Interviewer: How does a small helical binder fit a site where acidic and basic side chains, exposed backbone and greasy patches sit close together? That is the problem this lysozyme poses.

The target sequence is: MSNKTKISVVLLAASAAFFVAVKKDEGYTAKPVIPVKGDVPTQGHGSTVKPNGVPVKMNDPPISRDTADKWLRNDVSKLEVTYKNLLKGVKLSQTEYDIFLDFSYQYGMRAFSNSSILRNLKAGQYKQACVSLLKYKYVAKRDCSIRSNGCFGVWTRQLDRYNKCMGVQ

The starting minibinder, 67 residues long, is: QVYRKPILAYPPEVQDRILRRAHRRAFHLLDEKGVPDEESREVVDEAFAYVFAGDFDAYYALLRRYE

A model of the two together, with the target as the first chain:
Amino acid sequence: MSNKTKISVVLLAASAAFFVAVKKDEGYTAKPVIPVKGDVPTQGHGSTVKPNGVPVKMNDPPISRDTADKWLRNDVSKLEVTYKNLLKGVKLSQTEYDIFLDFSYQYGMRAFSNSSILRNLKAGQYKQACVSLLKYKYVAKRDCSIRSNGCFGVWTRQLDRYNKCMGVQ
Amino acid sequence: QVYRKPILAYPPEVQDRILRRAHRRAFHLLDEKGVPDEESREVVDEAFAYVFAGDFDAYYALLRRYE
Repeated sequence: MSNKTKISVVLLAASAAFFVAVKKDEGYTAKPVIPVKGDVPTQGHGSTVKPNGVPVKMNDPPISRDTADKWLRNDVSKLEVTYKNLLKGVKLSQTEYDIFLDFSYQYGMRAFSNSSILRNLKAGQYKQACVSLLKYKYVAKRDCSIRSNGCFGVWTRQLDRYNKCMGVQ
Repeated sequence: QVYRKPILAYPPEVQDRILRRAHRRAFHLLDEKGVPDEESREVVDEAFAYVFAGDFDAYYALLRRYE
């Protein structure tokens, strides 16, 4: 199937490439950690809740990379329920599906729900939806495209999403 | 790893890791608790001012108000 072919999101799921990217970003911890003082216990590939709904606790035993992968897949599959509902009636390529899911993984489903990205997708304006990614370059009103603002990685990630998005139009 | 420094003290890939986690943590909490959009934007702006400054005690204290 062509990487530009758009199909109903009902037929799509997060790809292997999506999980490779998330695992790279999140890293792997066998034992629970609190990566930022005062935050919640985190284990595996950034999971805070186990598949059974129980939060990670600092005294939990180590988990394998295989278990961490299953936990991440579970975390993402729960997010995909709401994600696909928001995209009802929209057709996407796999690349677009992964890009906007990654956006939603970072910013939450409410941000995606209210976004000009989603509005443009529903209007069939796929190039405009790609362009809309570039609006999300601010953190606490700081322009992340300005290297000295301490959030340049936010901008380079958006630029990468935009380039990949446009590449399948 | 316990991040304690202002954001500019870290290399870009670490800055991105810190901000990506802080985004997920804050947005998912506020979504889960049903915080209205305007209030959520204000909370996130304040929370990230603390993240930029490396004041994670203040960041966590702010998020705890919603837990």

Designer: Every structure and outcome here is computed rather than measured. All replacements are in the binder, and each mutant is compared with the reference, the best design up to that point.

Interviewer: What happens with glycine 34 to glutamate and valine 35 to glutamine?

Designer: The mutant ranks lower, so the start remains the reference. In this binder loop, Gly34 grazes target Arg110, whereas Glu34 finds no lasting partner. Position 35 keeps its backbone hydrogen bond to that arginine, so the contacts hardly explain the drop.

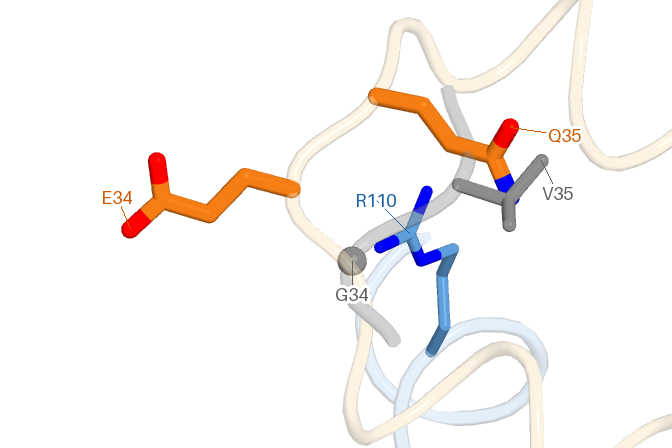
Glycine 34 to glutamate and valine 35 to glutamine near target Arg110, with old side chains gray, new ones orange and target residues blue. These views use one predicted model apiece and draw its polar contacts as dashes; some don't hold up in repeat predictions, and the text doesn't count them.

Interviewer: And arginine 20 to glutamine with alanine 49 to leucine?

Designer: Predicted binding is reduced. On the first helix, Arg20 forms salt bridges with target Asp25 and Asp102, while Gln20 offers neutral hydrogen bonds to target Asp25, Gln106 and Arg157. Leu49, on the second helix, makes no stable contact with lysozyme. Either replacement could be responsible.

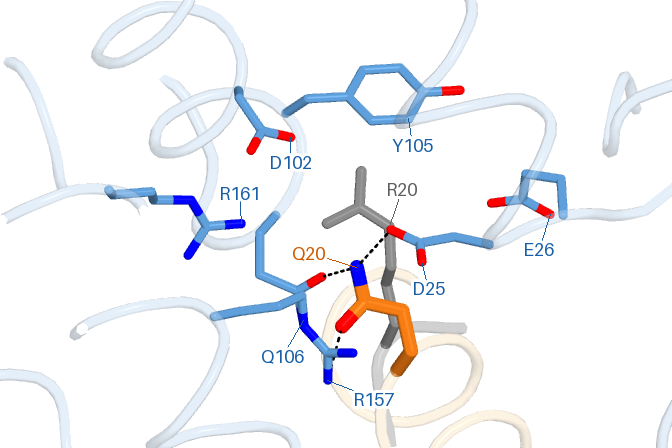
Arginine 20 to glutamine among target Asp25, Asp102, Gln106 and Arg157.

Interviewer: What about phenylalanine 48 to methionine?

Designer: It ranks far higher and becomes the reference. From the second helix, Phe48 rests on target Val139; Met48 reaches target Ala140 as well, and binder Asp45 gains a salt bridge to target Lys141. A flexible hydrophobic chain probably follows this loop more closely than a rigid ring.

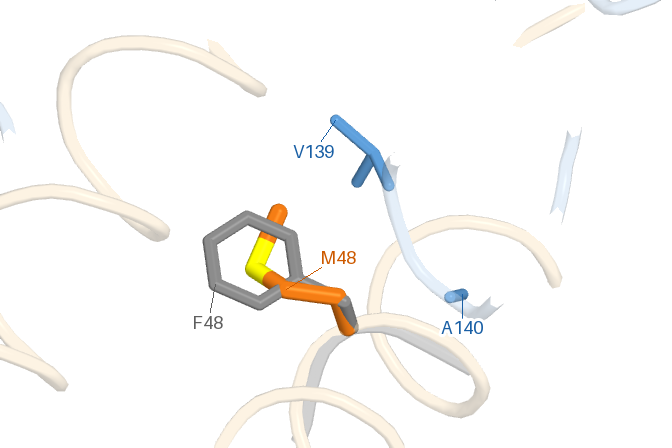
Phenylalanine 48 to methionine beside target Val139 and Ala140.

Interviewer: Proline 36 to threonine?

Designer: Predicted binding is essentially unchanged, and proline stays. Either residue in this loop only brushes target Arg110.

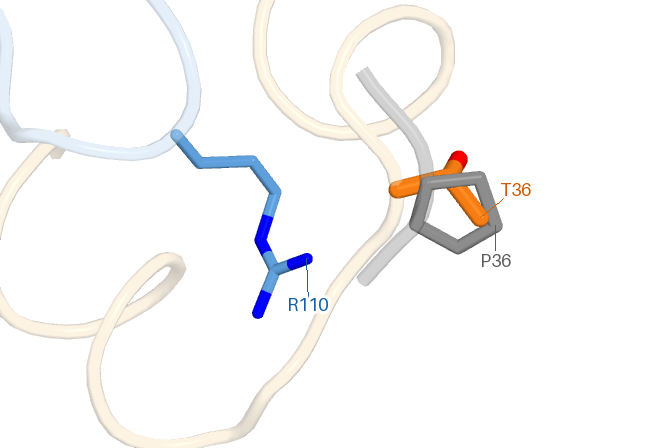
Proline 36 to threonine near target Arg110.

Interviewer: How about aspartate 31 to asparagine with valine 35 to arginine?

Designer: That is a far poorer predicted binder. Asp31, on the first helix, hydrogen-bonds to the backbone of target Met109 and Arg110 and pairs with that arginine's charge. Asn31 loses the salt bridge and rearranges the hydrogen bonds, while Arg35 loses the backbone bond to target Arg110. The carboxylate seems well suited here, though its effect is not isolated.

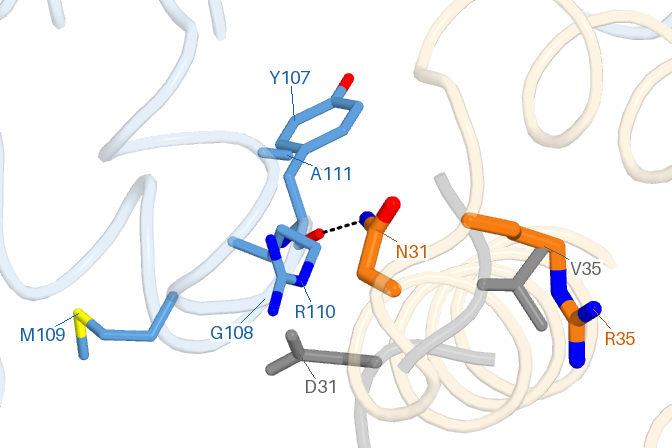
Aspartate 31 to asparagine and valine 35 to arginine beside target Tyr107, Met109 and Arg110.

Interviewer: Leucine 19 to histidine, arginine 20 to isoleucine and arginine 24 to proline?

Designer: The mutant ranks far lower, and it cannot be placed reliably on lysozyme. In the reference, these first-helix residues meet target Cys151, Asp25 and Glu26, respectively. Proline cannot form Arg24's salt bridge and tends to break helices, a plausible cause, although the other replacements may contribute.

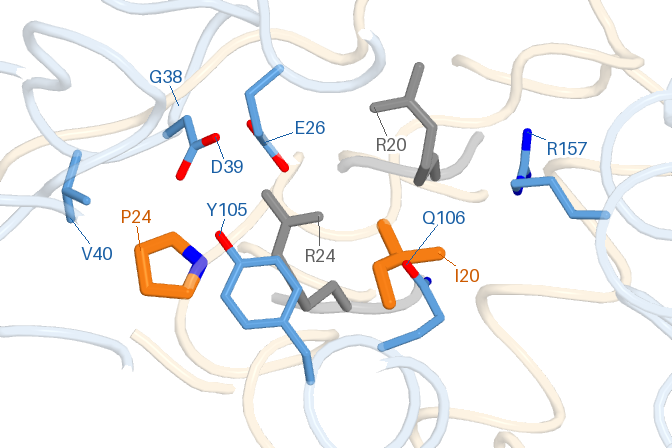
Arginine 20 to isoleucine and arginine 24 to proline, laid onto the reference pose near target Glu26, Tyr105 and Gln106.

Interviewer: What does aspartate 37 to asparagine do?

Designer: It ranks about level and is not kept. This second-helix position still touches target Asn114 and adds target Arg110, without evident benefit.

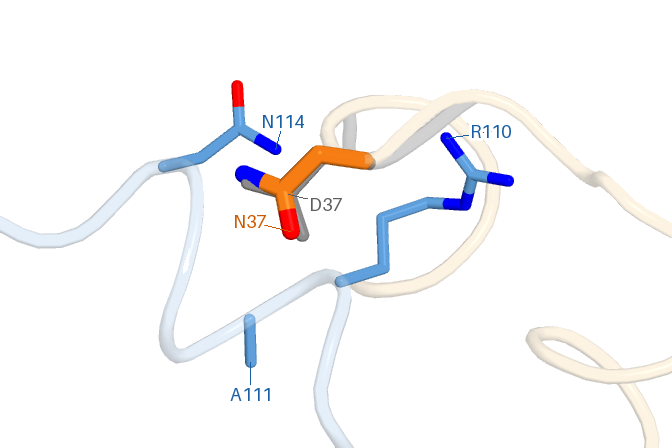
Aspartate 37 to asparagine near target Arg110, Ala111 and Asn114.

Interviewer: And phenylalanine 27 to tyrosine?

Designer: Predicted binding is much the same, so phenylalanine stays. Both rings lie against target Tyr107 from the first helix, and the hydroxyl apparently adds little.

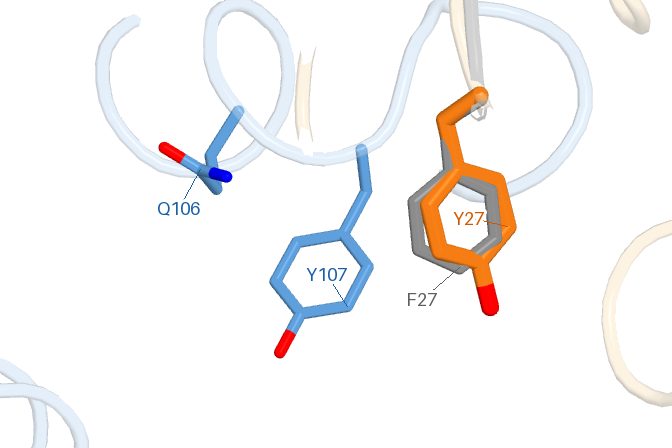
Phenylalanine 27 to tyrosine beside target Gln106 and Tyr107.

Interviewer: Histidine 23 to methionine with methionine 48 to tryptophan?

Designer: The pair is predicted to weaken binding greatly. Met23 keeps target Tyr107 and adds Val139, and Trp48 still covers target Val139 and Ala140. However, binder Phe52 loses target Ala140, and binder Asp31 loses its salt bridge. Tryptophan may crowd the loop, consistent with methionine outranking phenylalanine, but Met23 could share the blame.

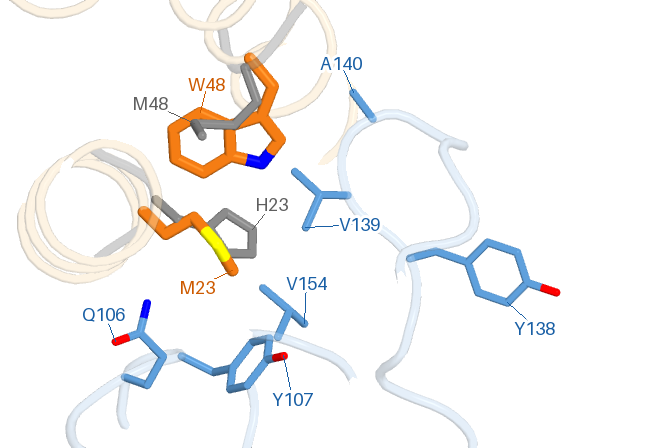
Histidine 23 to methionine and methionine 48 to tryptophan around target Tyr107, Val139 and Ala140.

Interviewer: What about alanine 22 to glutamine with tyrosine 60 to phenylalanine?

Designer: Predicted binding is improved, and both enter the reference. Ala22 has no consistent partner, whereas the longer Gln22 reaches from the first helix to touch target Val36 and hydrogen-bond with target Asp39. On the third helix, Phe60 gives up tyrosine's hydrogen bonds to that aspartate and gains contact with the same valine. The two may be trading polar duties, so neither earns the credit alone.

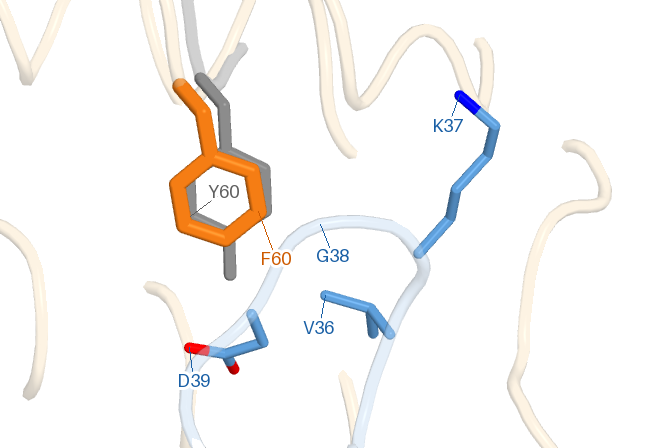
Tyrosine 60 to phenylalanine against target Val36, Lys37, Gly38 and Asp39.

Interviewer: Valine 2 to leucine, arginine 20 to tryptophan and arginine 25 to lysine?

Designer: The ranking hardly moves, and the reference stands. Leu2 still meets target Ile34 and Lys37, and Lys25 preserves the salt bridge to target Asp39. Trp20 loses a salt bridge to target Glu26 but hydrogen-bonds to target Asp25 and leans on target Tyr105. Its broad ring may make up for the missing charge.

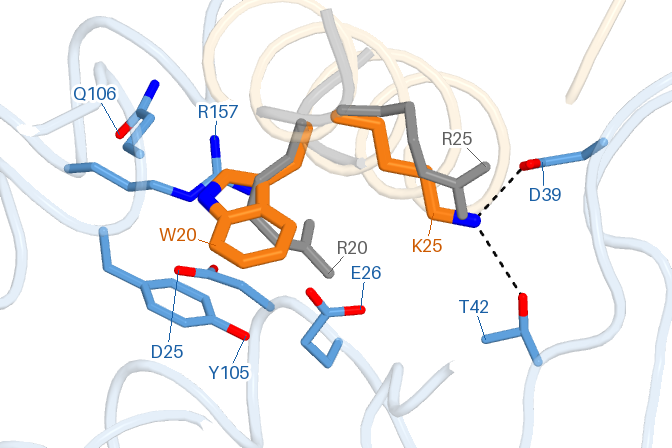
Arginine 20 to tryptophan and arginine 25 to lysine with target Asp25, Glu26, Asp39 and Tyr105.

Interviewer: How do aspartate 45 to glutamate, phenylalanine 52 to glutamate and phenylalanine 60 to tyrosine fare?

Designer: Together they rank far lower. Phe52, on the second helix, nestles among target Val139, Ala140, Arg142, Gly150 and Cys151. Glu52 keeps only the arginine, with a new salt bridge. Glu45 retains its pairing with target Lys141, while Tyr60 touches only target Gly38. Lost packing, especially at 52, probably outweighs the added charge pair.

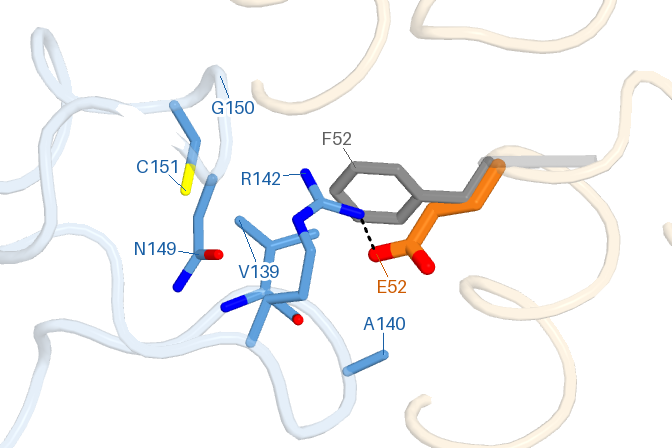
Phenylalanine 52 to glutamate among target Val139, Ala140, Arg142, Gly150 and Cys151.

Interviewer: Histidine 23 to serine with histidine 28 to tyrosine?

Designer: Predicted binding holds about steady, and neither is kept. Small Ser23 loses target Tyr107 and a hydrogen bond to target Gln106. Further along the first helix, Tyr28 preserves histidine's bond to the backbone of target Tyr105 and trades target Leu79 for packing against Tyr105 and Gly108. Losses and gains may cancel.

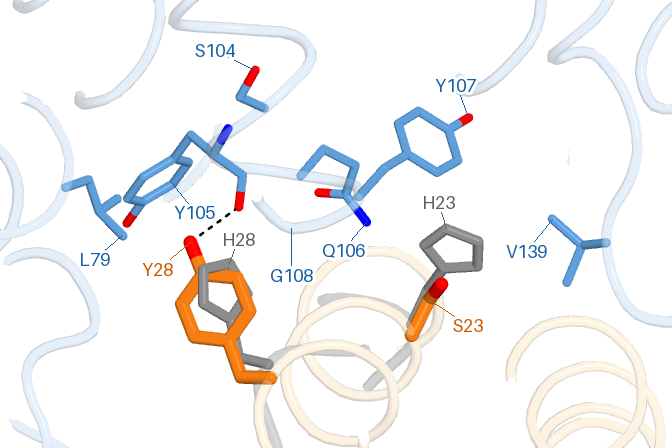
Histidine 23 to serine and histidine 28 to tyrosine near target Leu79, Tyr105, Gln106 and Tyr107.

Interviewer: Valine 2 to arginine, glutamine 22 to leucine and tyrosine 66 to phenylalanine?

Designer: This mutant roughly ties the reference, which stays. Arg2 trades packing for a position near the like charge of target Lys37. Leu22 keeps target Val36 without the hydrogen bond to target Asp39, suggesting that bond is dispensable. Position 66 stays out of the interface.

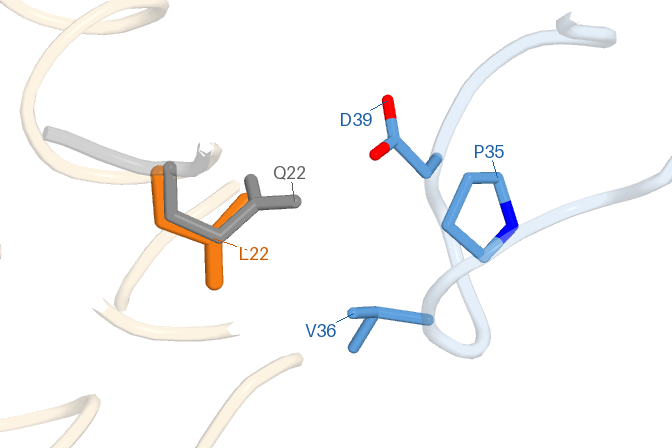
Glutamine 22 to leucine beside target Pro35, Val36 and Asp39.

Interviewer: And leucine 8 to tyrosine with aspartate 31 to arginine?

Designer: Predicted binding is sharply reduced. Tyr8, in a loop, gains hydrogen bonds to target Arg142 and Asn149. But Arg31 loses aspartate's backbone bonds to target Met109 and Arg110, along with the salt bridge. Reversing the charge beside an arginine is the likelier cause, echoing the mutant containing Asn31.

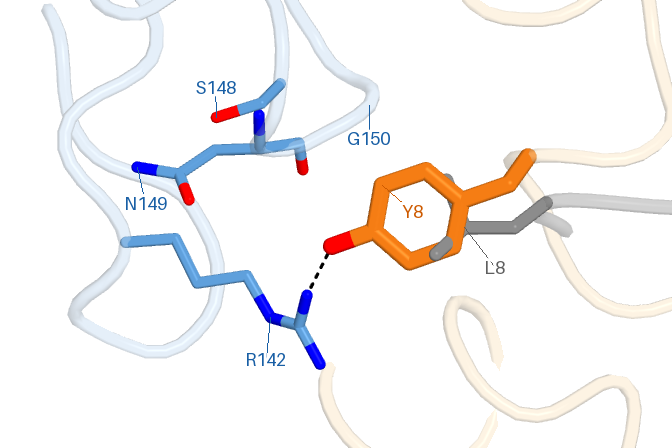
Leucine 8 to tyrosine near target Arg142, Asn149 and Gly150.

Interviewer: Phenylalanine 56 to tyrosine?

Designer: It ranks about the same, leaving the reference in place. Either ring on the third helix rests against target Val36 and Lys37.

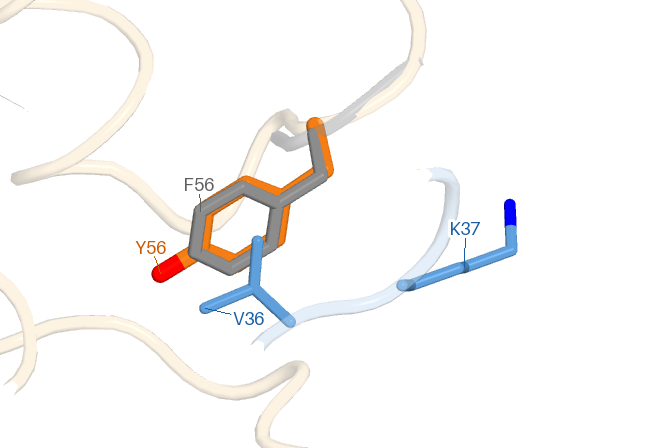
Phenylalanine 56 to tyrosine against target Val36 and Lys37.

Interviewer: Glutamine 15 to lysine?

Designer: There is no clear change in predicted binding, so glutamine stays. Lys15, on the first helix, makes fuller contact with target Gly150, but glycine offers its charge no counterpart.

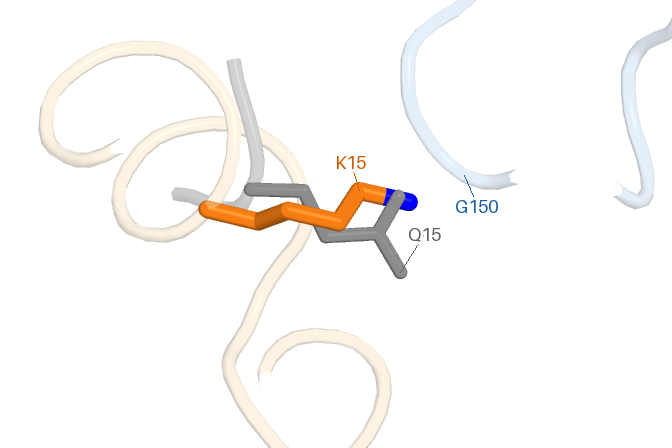
Glutamine 15 to lysine beside target Gly150.

Interviewer: What about histidine 23 to threonine, aspartate 37 to tyrosine and phenylalanine 56 to tyrosine?

Designer: This is a better predicted binder, and all three join the reference. Asp37 touches only target Asn114, whereas Tyr37 also spreads over target Arg110 and Ala111. Thr23 keeps target Tyr107 but loses the bond to target Gln106. Tyr56 keeps the same partners and is neutral alone. The wider packing at 37 is a plausible source of the gain, though no mutant isolates it.

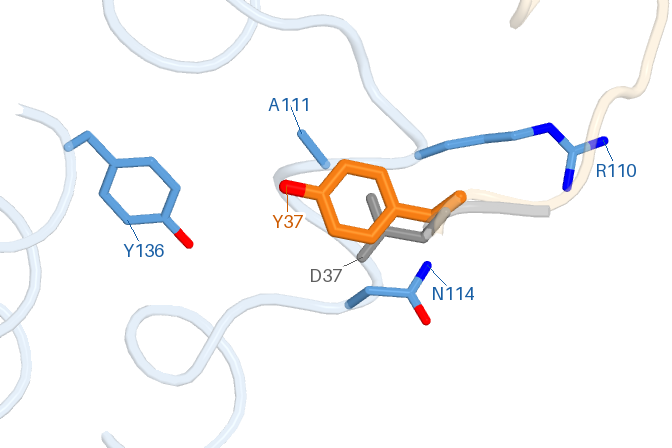
Aspartate 37 to tyrosine beside target Arg110, Ala111 and Asn114.

Interviewer: And glutamine 15 to arginine?

Designer: It ranks about level and is not adopted. Gln15 lies against target Gly150 in this reference, while Arg15 only skims it. Binder Asp16 also loses its salt bridge to target Arg157, at no apparent cost.

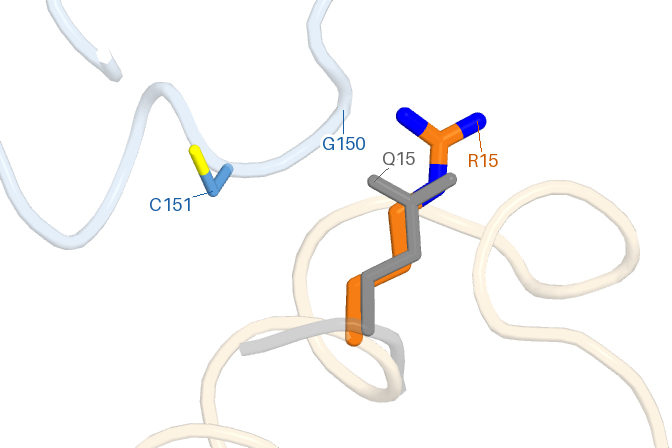
Glutamine 15 to arginine near target Gly150 and Cys151.

Interviewer: Which design ranks highest overall?

Designer: The one carrying Gln22, Thr23, Tyr37, Met48, Tyr56 and Phe60. It ranks far above the start, and its interface is predicted with confidence.

Its sequence is: QVYRKPILAYPPEVQDRILRRQTRRAFHLLDEKGVPYEESREVVDEAMAYVFAGDYDAYFALLRRYE

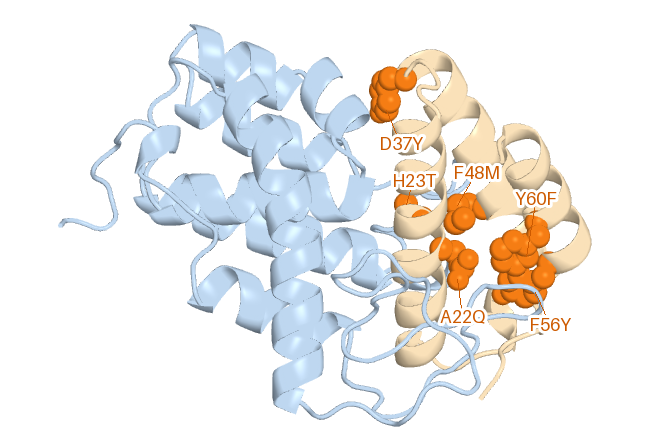
The whole final complex, with lysozyme pale blue, the binder pale orange and side chains that differ from the start as orange spheres.

Interviewer: So what does this target want from a binder?

Designer: The predictions favor fitted hydrophobic packing around target Val139 and Ala140, with flexible methionine at binder position 48, the clearest single gain, and phenylalanine at 52. They also favor aspartate at 31, facing target Arg110 and its neighboring backbone, and an intact first helix with Arg24 toward target Glu26 and a positive residue at 25 toward target Asp39.

As combinations, they favor Gln22 with Phe60 around target Val36, and Tyr37 over target Ala111 alongside Thr23 and Tyr56. Binder positions 15, 27, 36 and 56 tolerate the replacements tried.

The things to avoid, inferred mostly from combined replacements, are bulky rings at 48, a carboxylate at 52, loss of the negative charge at 31 and proline within the first helix.